The target is a nuclear transport factor 2 family protein from Streptomyces.

Target sequence: MPKISAADVVEIHQVLGLFTHVMDNMELDALHLVVTEDVVIDPVGEGESDPEPIHGRETFRGLVALRTGAAADHHTLDPVVLVDEDGTVRARSRFLAVGPDGSVSNGEYRDVLRRTPEGWRISYRRAFHRKPLVVAPSAGLPSGAWGAHSGNVPTLS

Starting minibinder sequence: GSKKKKKKSRDDREFIEKIEKEAEKFLKKLEKKHKKHPDDELIKELIKKVKLILKDLEKLKNSPNDFFKILGLYFKLKKLEKEVN

Computed backbone of the complex, before any changes:
Amino acid sequence: MPKISAADVVEIHQVLGLFTHVMDNMELDALHLVVTEDVVIDPVGEGESDPEPIHGRETFRGLVALRTGAAADHHTLDPVVLVDEDGTVRARSRFLAVGPDGSVSNGEYRDVLRRTPEGWRISYRRAFHRKPLVVAPSAGLPSGAWGAHSGNVPTLS
Amino acid sequence: GSKKKKKKSRDDREFIEKIEKEAEKFLKKLEKKHKKHPDDELIKELIKKVKLILKDLEKLKNSPNDFFKILGLYFKLKKLEKEVN
């Protein structure tokens, strides 16, 4: 009987937004407020290489710290919290990234959330860039992709 | 007056170039080992993987910011370096 409350959804939205502030401002001492200790950051993208998923908050922190500053400001948009039949809590959101020259890139986050004693945290994040359709109407998603039976959209208590 | 040309100190180009230099150094090391051990399949496979990383890094230099992929490629390079040591 996995359910999440409206308060849980609000807290998850806070975490998704806070991640952007932490990363874009290089406030890496605050990563524990947004991700679990065992987080997986799973890069997905175009290309012929197979990028390596990053396991663990401290490994991720160390890799991020190698850059001199954030390359873009990220804005997390349109978050949707989903609950699977097995109780797994996920989120799908969009992002816009604004580069230092004002250019904009379009992307999506696919997240798994875990309730911890200190609150909700991201335990898995996949990020990828999107290319909007430019020549044809989008194919419709199957109607069941967002149905309560699949657990994609939670029943709020 | 003239506008100072913006340096891209806040974009990932400098980070990508740093990773490229590390990958090129490792590739040269692998190519020397390959000449000494031409039948070593591990060395051949590592050369192939490092060349693919370099190809993707070149594409990323002028792409929108795809920071997680840049980190994933760097982490892969570091794991490949450990396979030789």

Every structure and effect described here comes from computational prediction rather than measurement.

The first design, L52F+K76Q+K79F, comes out behind the starting sequence in the prediction. Binder position 52 lies against target Glu48 with either side chain, but the changes in helix 3 cost polar contacts. Gln76 gives up a hydrogen bond to the backbone of target Asp50, and Phe79 loses the salt bridge to target Glu52. Removing lysines beside this acidic loop may be the problem.

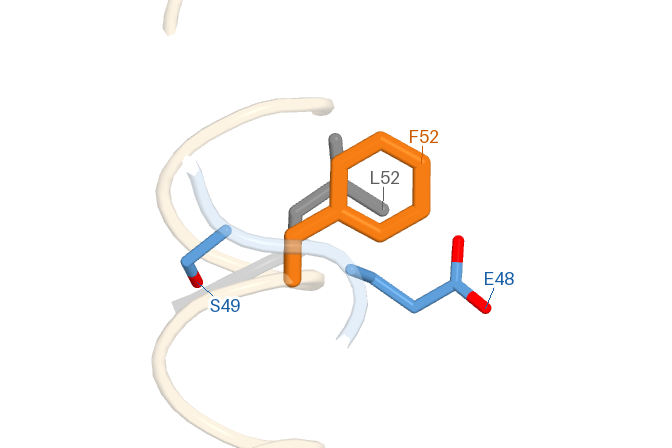
L52F near target Glu48 and Ser49, with the old side chain gray, the new one orange and target residues blue. These views use one predicted model apiece and draw its polar contacts as dashes; some don't hold up in repeat predictions, and the text doesn't count them.

K3N+N65D+F75Y is predicted to bind more tightly and becomes the parent sequence. In helix 3, Tyr75 keeps the phenylalanine's contacts with target Glu52, Ile54, Thr59 and Leu63 and adds Pro53. Loop residue 65 trades contact with target Ala71 and Ala72 for a hydrogen bond from its backbone to target His129. Position 3 stays clear of the target, so the other two substitutions are the likelier contributors.

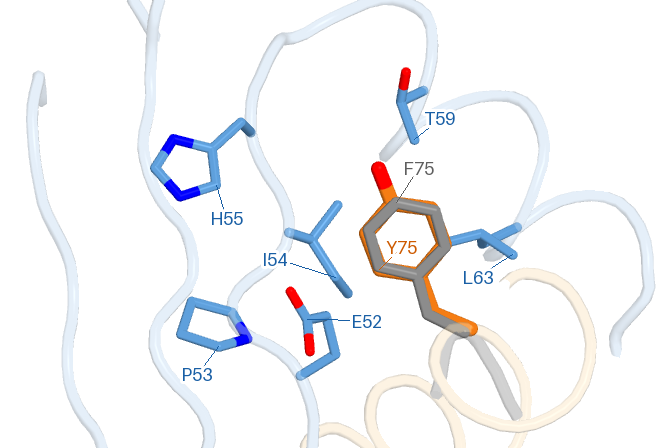
F75Y among target Glu52, Pro53, Ile54, Thr59 and Leu63.

D12G+F68L+Y75Q is computed to be strongly unfavorable. The binder's Phe68 fills a largely hydrophobic pocket lined by target Phe19, Ile41, Pro43, Phe60, Arg125 and Ala127, whereas leucine reaches only Ile41 and Phe60. Gln75 retains just target Glu52, and Gly12 loses a salt bridge to target Arg67. Shrinking both aromatic residues probably leaves the center of the interface underfilled.

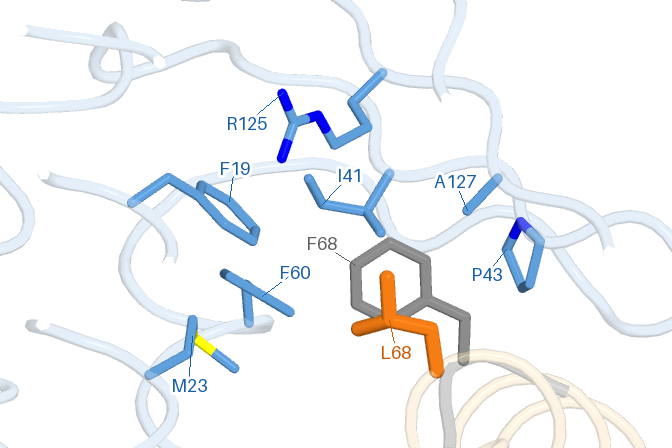
F68L in the pocket around target Phe19, Ile41, Pro43 and Phe60.

With D56E+F67Y, predicted binding is weaker. Asp56, in binder helix 2, hydrogen bonds to the backbone of target Glu48 and Ser49 and to the serine side chain. Glutamate has the same charge but only grazes this loop, perhaps because it is too long. Tyr67 keeps target Val64 and Arg67 and adds Met23, so the contacts point more toward position 56.

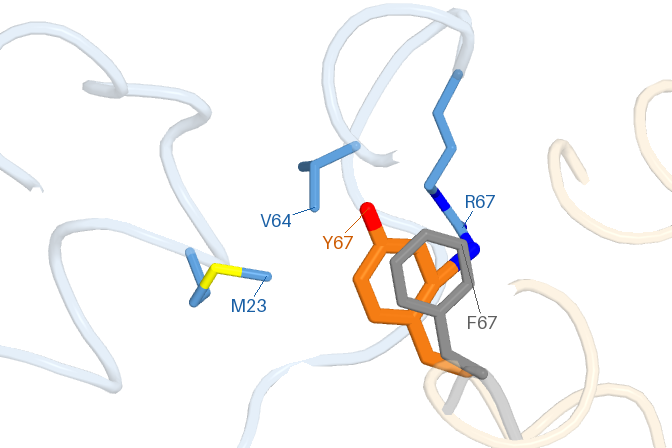
F67Y beside target Met23, Val64 and Arg67.

R10K+D66L+L71F falls far behind in the prediction. Binder Leu71 nestles among target Ile54, Phe60, Leu63 and Val64. Phenylalanine loses the first two and shifts toward target Arg67, suggesting that the ring fits poorly here. In the binder's loops, Lys10 drops a salt bridge to target Asp101 and Leu66 loses touch with target His129.

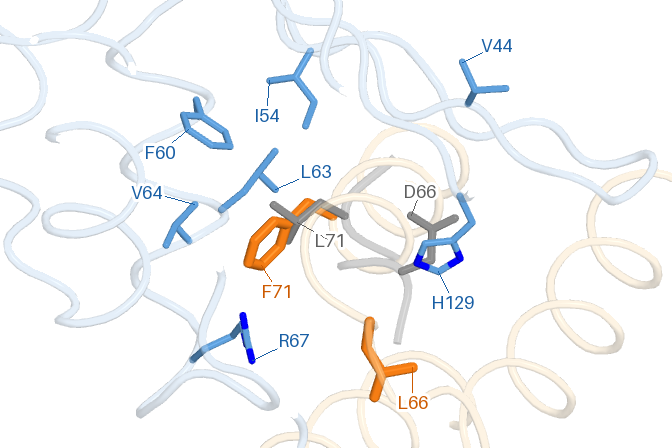
L71F and D66L with target Ile54, Phe60, Leu63, Val64, Arg67 and His129.

F15L+D56N leaves the prediction about level, and the parent sequence stays. In helix 1, Leu15 still meets target Leu66 but lets go of Arg67 and Thr68. Asn56, similar in size to aspartate, preserves a hydrogen bond to the backbone of target Ser49. New contacts, including binder Asp11 with target Gly69, may offset the losses.

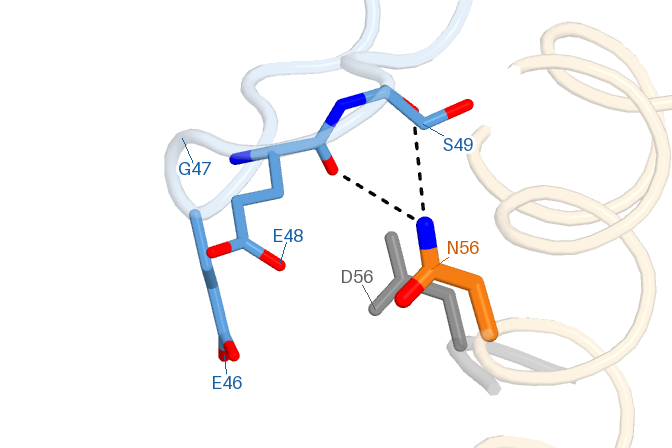
D56N beside the target loop from Glu46 to Ser49.

D56I+K76F is predicted to bind much more weakly. The model cannot place this binder reliably, so there are no new contacts to interpret. Both original residues hydrogen bond to the target's acidic loop, Asp56 at Glu48 and Ser49 and Lys76 at Asp50, and neither hydrophobic side chain could do the same.

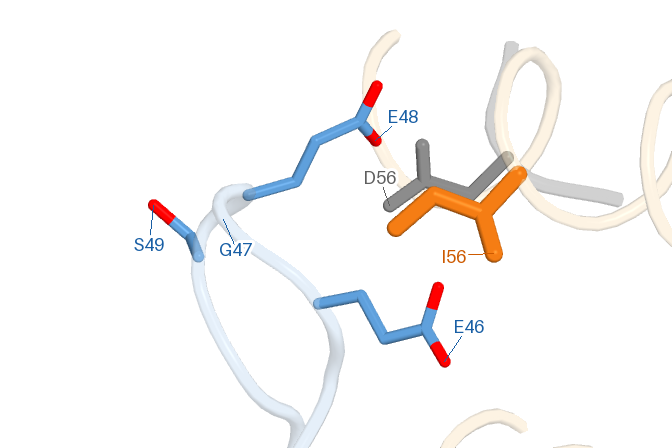
D56I with target Glu46, Gly47, Glu48 and Ser49.

K69E+Y74K comes out ahead in the prediction and is carried forward. Both positions lie in helix 3. Glu69 keeps a hydrogen bond to the backbone of target Glu46 and moves from target Pro51 to Gly45, while Lys74 touches target Leu66 but no longer Leu63. The contacts do not readily explain the gain, especially as binder Asp66 now sits near the like charge of target Glu46.

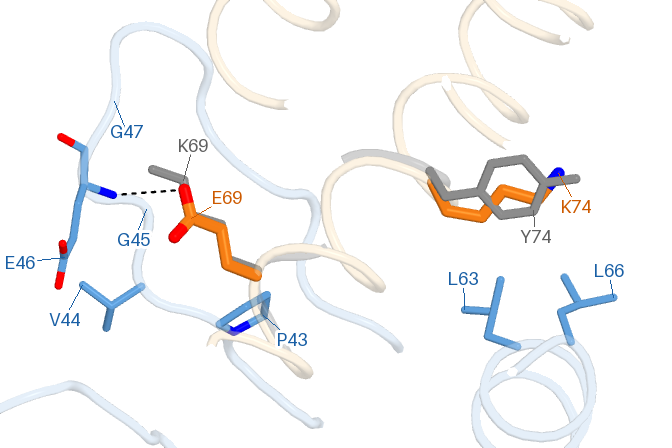
K69E and Y74K with target Gly45, Glu46, Leu63 and Leu66.

D11P+K59R is also computed to be favorable, giving a new parent sequence. Where Asp11 only brushed the target, proline rests against its Ala71, Ala72 and Pro100. Neighboring binder residues engage too: Asp12 forms a backbone hydrogen bond with target Ala70, and Glu14 meets target Gly69. Proline may stiffen the binder loop in a suitable shape, though Arg59 in helix 2 could also help by newly reaching target Glu46.

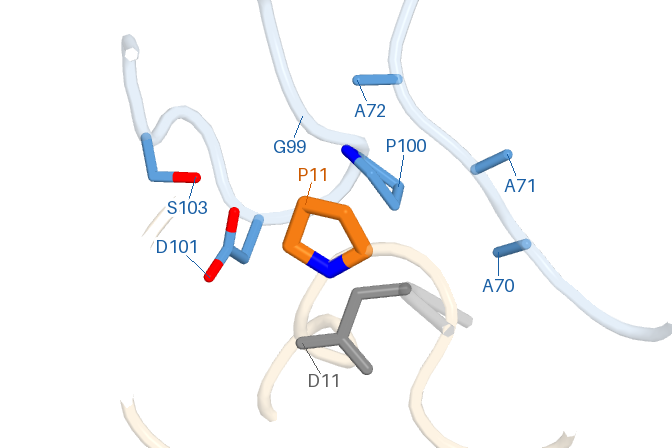
D11P near target Ala70, Ala71, Ala72 and Pro100.

P11K+P64S is predicted to weaken binding. Lys11 leaves the alanine and proline patch for target Gly69, and the contacts that binder Asp12 and Glu14 had just gained disappear. Ser64, in the loop before helix 3, hardly reaches target Ser105, where proline sat closely. Extra flexibility in either loop could be responsible.

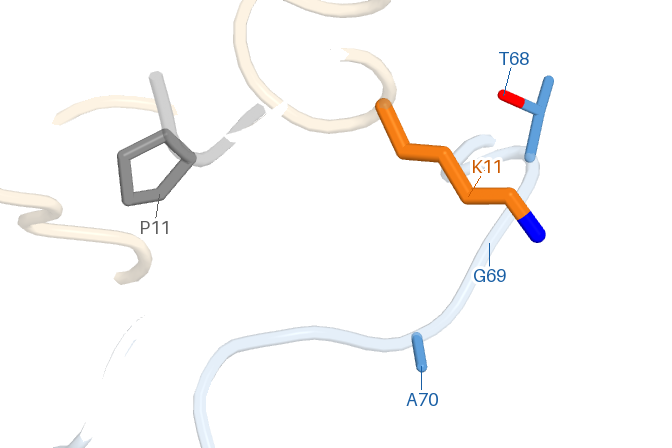
P11K near target Thr68, Gly69 and Ala70, with the old binder overlaid on the new pose.

P11D+E69L likewise trails the parent sequence in the prediction. Restoring Asp11 leaves only glancing contact with target Thr68 and Ala71, and the same neighboring contacts vanish, consistent with proline organizing this stretch. Leu69 lies against target Pro51 but gives up the hydrogen bond to the backbone of Glu46 that both lysine and glutamate made.

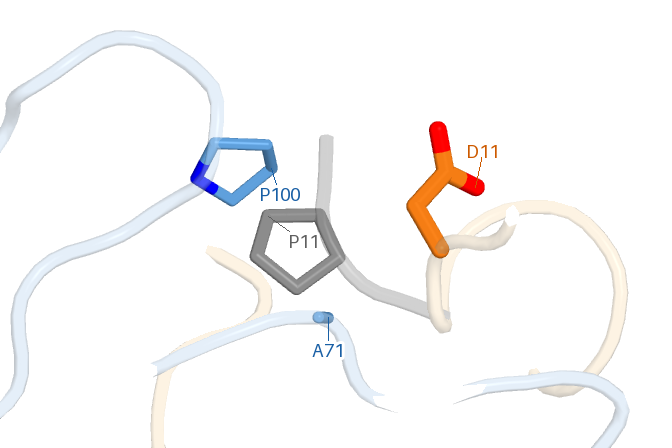
P11D near target Ala71 and Pro100, with the old binder overlaid on the new pose.

For L52G+F68L, the computed effect is unfavorable. Leu68 again touches only target Ile41 and Phe60, missing the pocket's Phe19, Pro43, Arg125 and Ala127. Gly52 exchanges contact with target Glu48 for a hydrogen bond from its backbone to Ser49. Glycine can destabilize a helix, but a second setback with F68L strengthens the case for the aromatic ring.

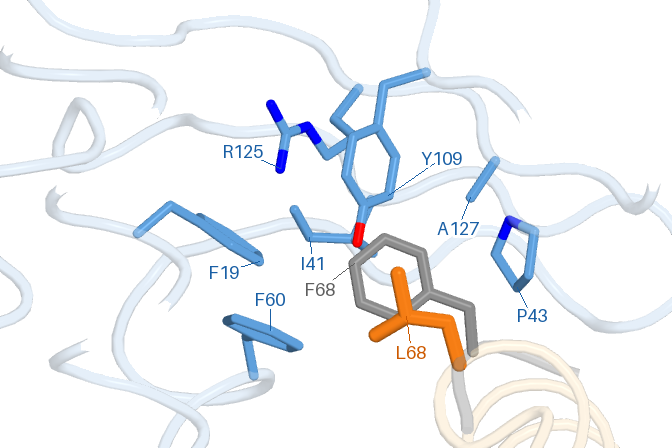
F68L with target Phe19, Ile41, Pro43, Phe60, Arg125 and Ala127.

K49D+D56N makes no appreciable difference to predicted binding and is not kept. Binder position 49 is away from the target. Asn56 stays against target Ser49 without the aspartate's hydrogen bonds, while binder Glu69 picks up a bond to that serine and Arg59 forms a salt bridge with target Glu46. The loop seems able to rearrange its partners when residue 56 remains small and polar.

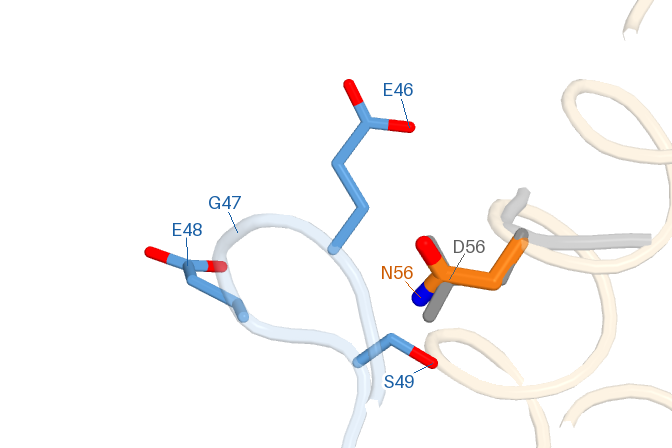
D56N alongside target Glu46, Gly47, Glu48 and Ser49.

P11E+L52W comes out far behind in the prediction. Glu11 only skims target Ala70 and Pro100, and binder Asp12 and Glu14 again lose their contacts with target Ala70 and Gly69. Trp52 still meets target Glu48, although the salt bridge from binder Lys55 to that residue breaks. The bulky ring may add to the cost of removing proline.

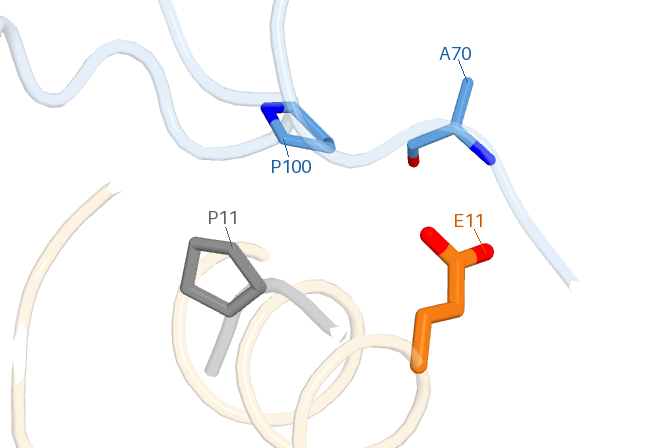
P11E near target Ala70 and Pro100, with the old binder overlaid on the new pose.

The prediction is essentially unchanged by E14K+K18M+K49E, so the parent sequence stands. In helix 1, Lys14 remains against target Thr68 and Gly69 without the glutamate's hydrogen bond, and Met18 is as peripheral as the lysine it replaces. Binder position 49 still makes no lasting contact. These positions appear tolerant, even of reversed charge at 14 and 49.

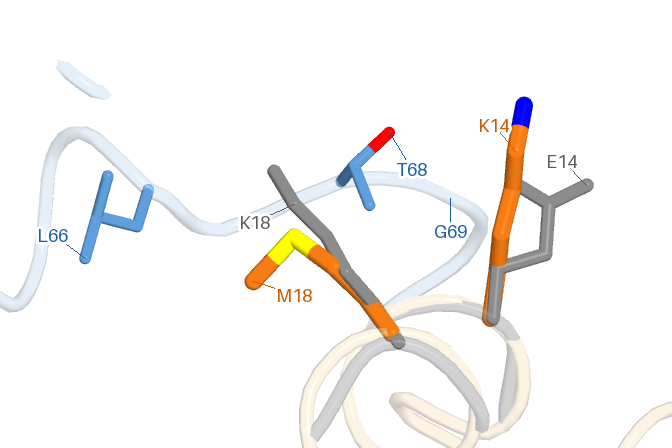
E14K and K18M near target Leu66, Thr68 and Gly69.

S9F+F15E is computed to be highly unfavorable. Phe9 loses the backbone hydrogen bond that serine made with target Asp101. Glu15 stays near target Arg67 but abandons Leu66, which both phenylalanine and leucine could reach, suggesting a preference for a hydrophobic side chain. Binder residues 11, 12 and 14 also shed contacts, so the whole segment appears to loosen.

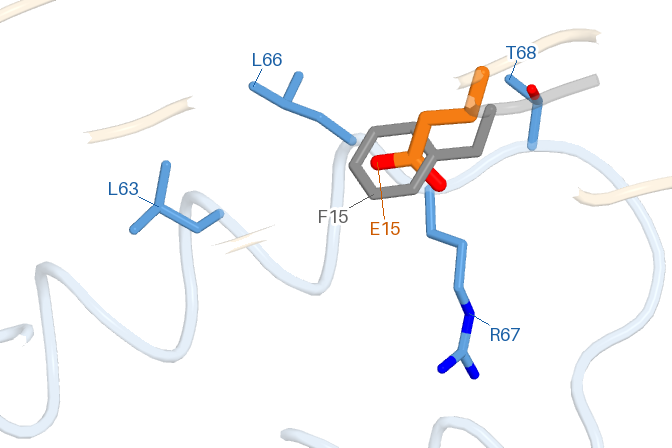
F15E with target Leu63, Leu66, Arg67 and Thr68.

The best design overall carries K3N+D11P+K59R+N65D+K69E+Y74K+F75Y. It is predicted to bind much more tightly than the starting sequence, with a confidently modelled interface.

Final sequence: GSNKKKKKSRPDREFIEKIEKEAEKFLKKLEKKHKKHPDDELIKELIKKVKLILKDLERLKNSPDDFFEILGLKYKLKKLEKEVN

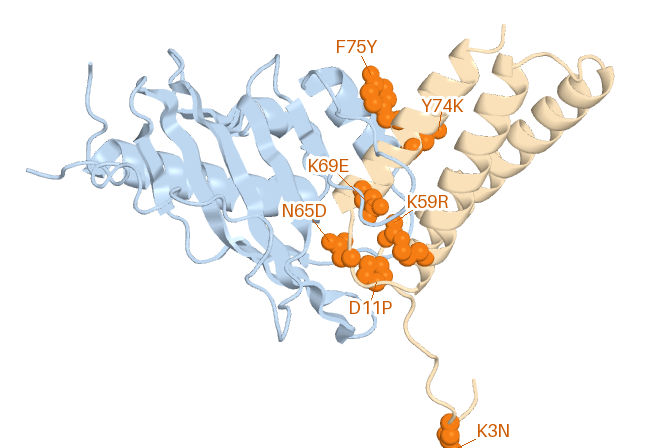
The final complex, with the target pale blue, the binder pale orange and side chains that differ from the start shown as orange spheres.

Because substitutions came in groups, preferences at single positions are inferences. The predictions favor a hydrophobic center on binder helix 3: aromatic Phe68 in the pocket around target Phe19 and Ile41, Leu71 against target Phe60 and Val64, and Tyr75 across target Pro53, Ile54 and Leu63. Designs that shrink 68 or 75, or enlarge 71, fare worse.

Along the target's acidic loop, the predictions favor polar partners: a short aspartate or asparagine at binder position 56, a hydrogen-bonding side chain at 69, and lysines at 76 and 79. Hydrophobic replacements at these positions, or the longer glutamate at 56, are best avoided.

Near the binder's N-terminus, they favor Ser9 beside target Asp101, Pro11 against target Ala71, Ala72 and Pro100, and a hydrophobic residue at 15 for target Leu66. Every design that replaces Pro11 with a charged residue is predicted to bind more weakly, while binder positions 14, 18 and 49 appear to leave room for variation.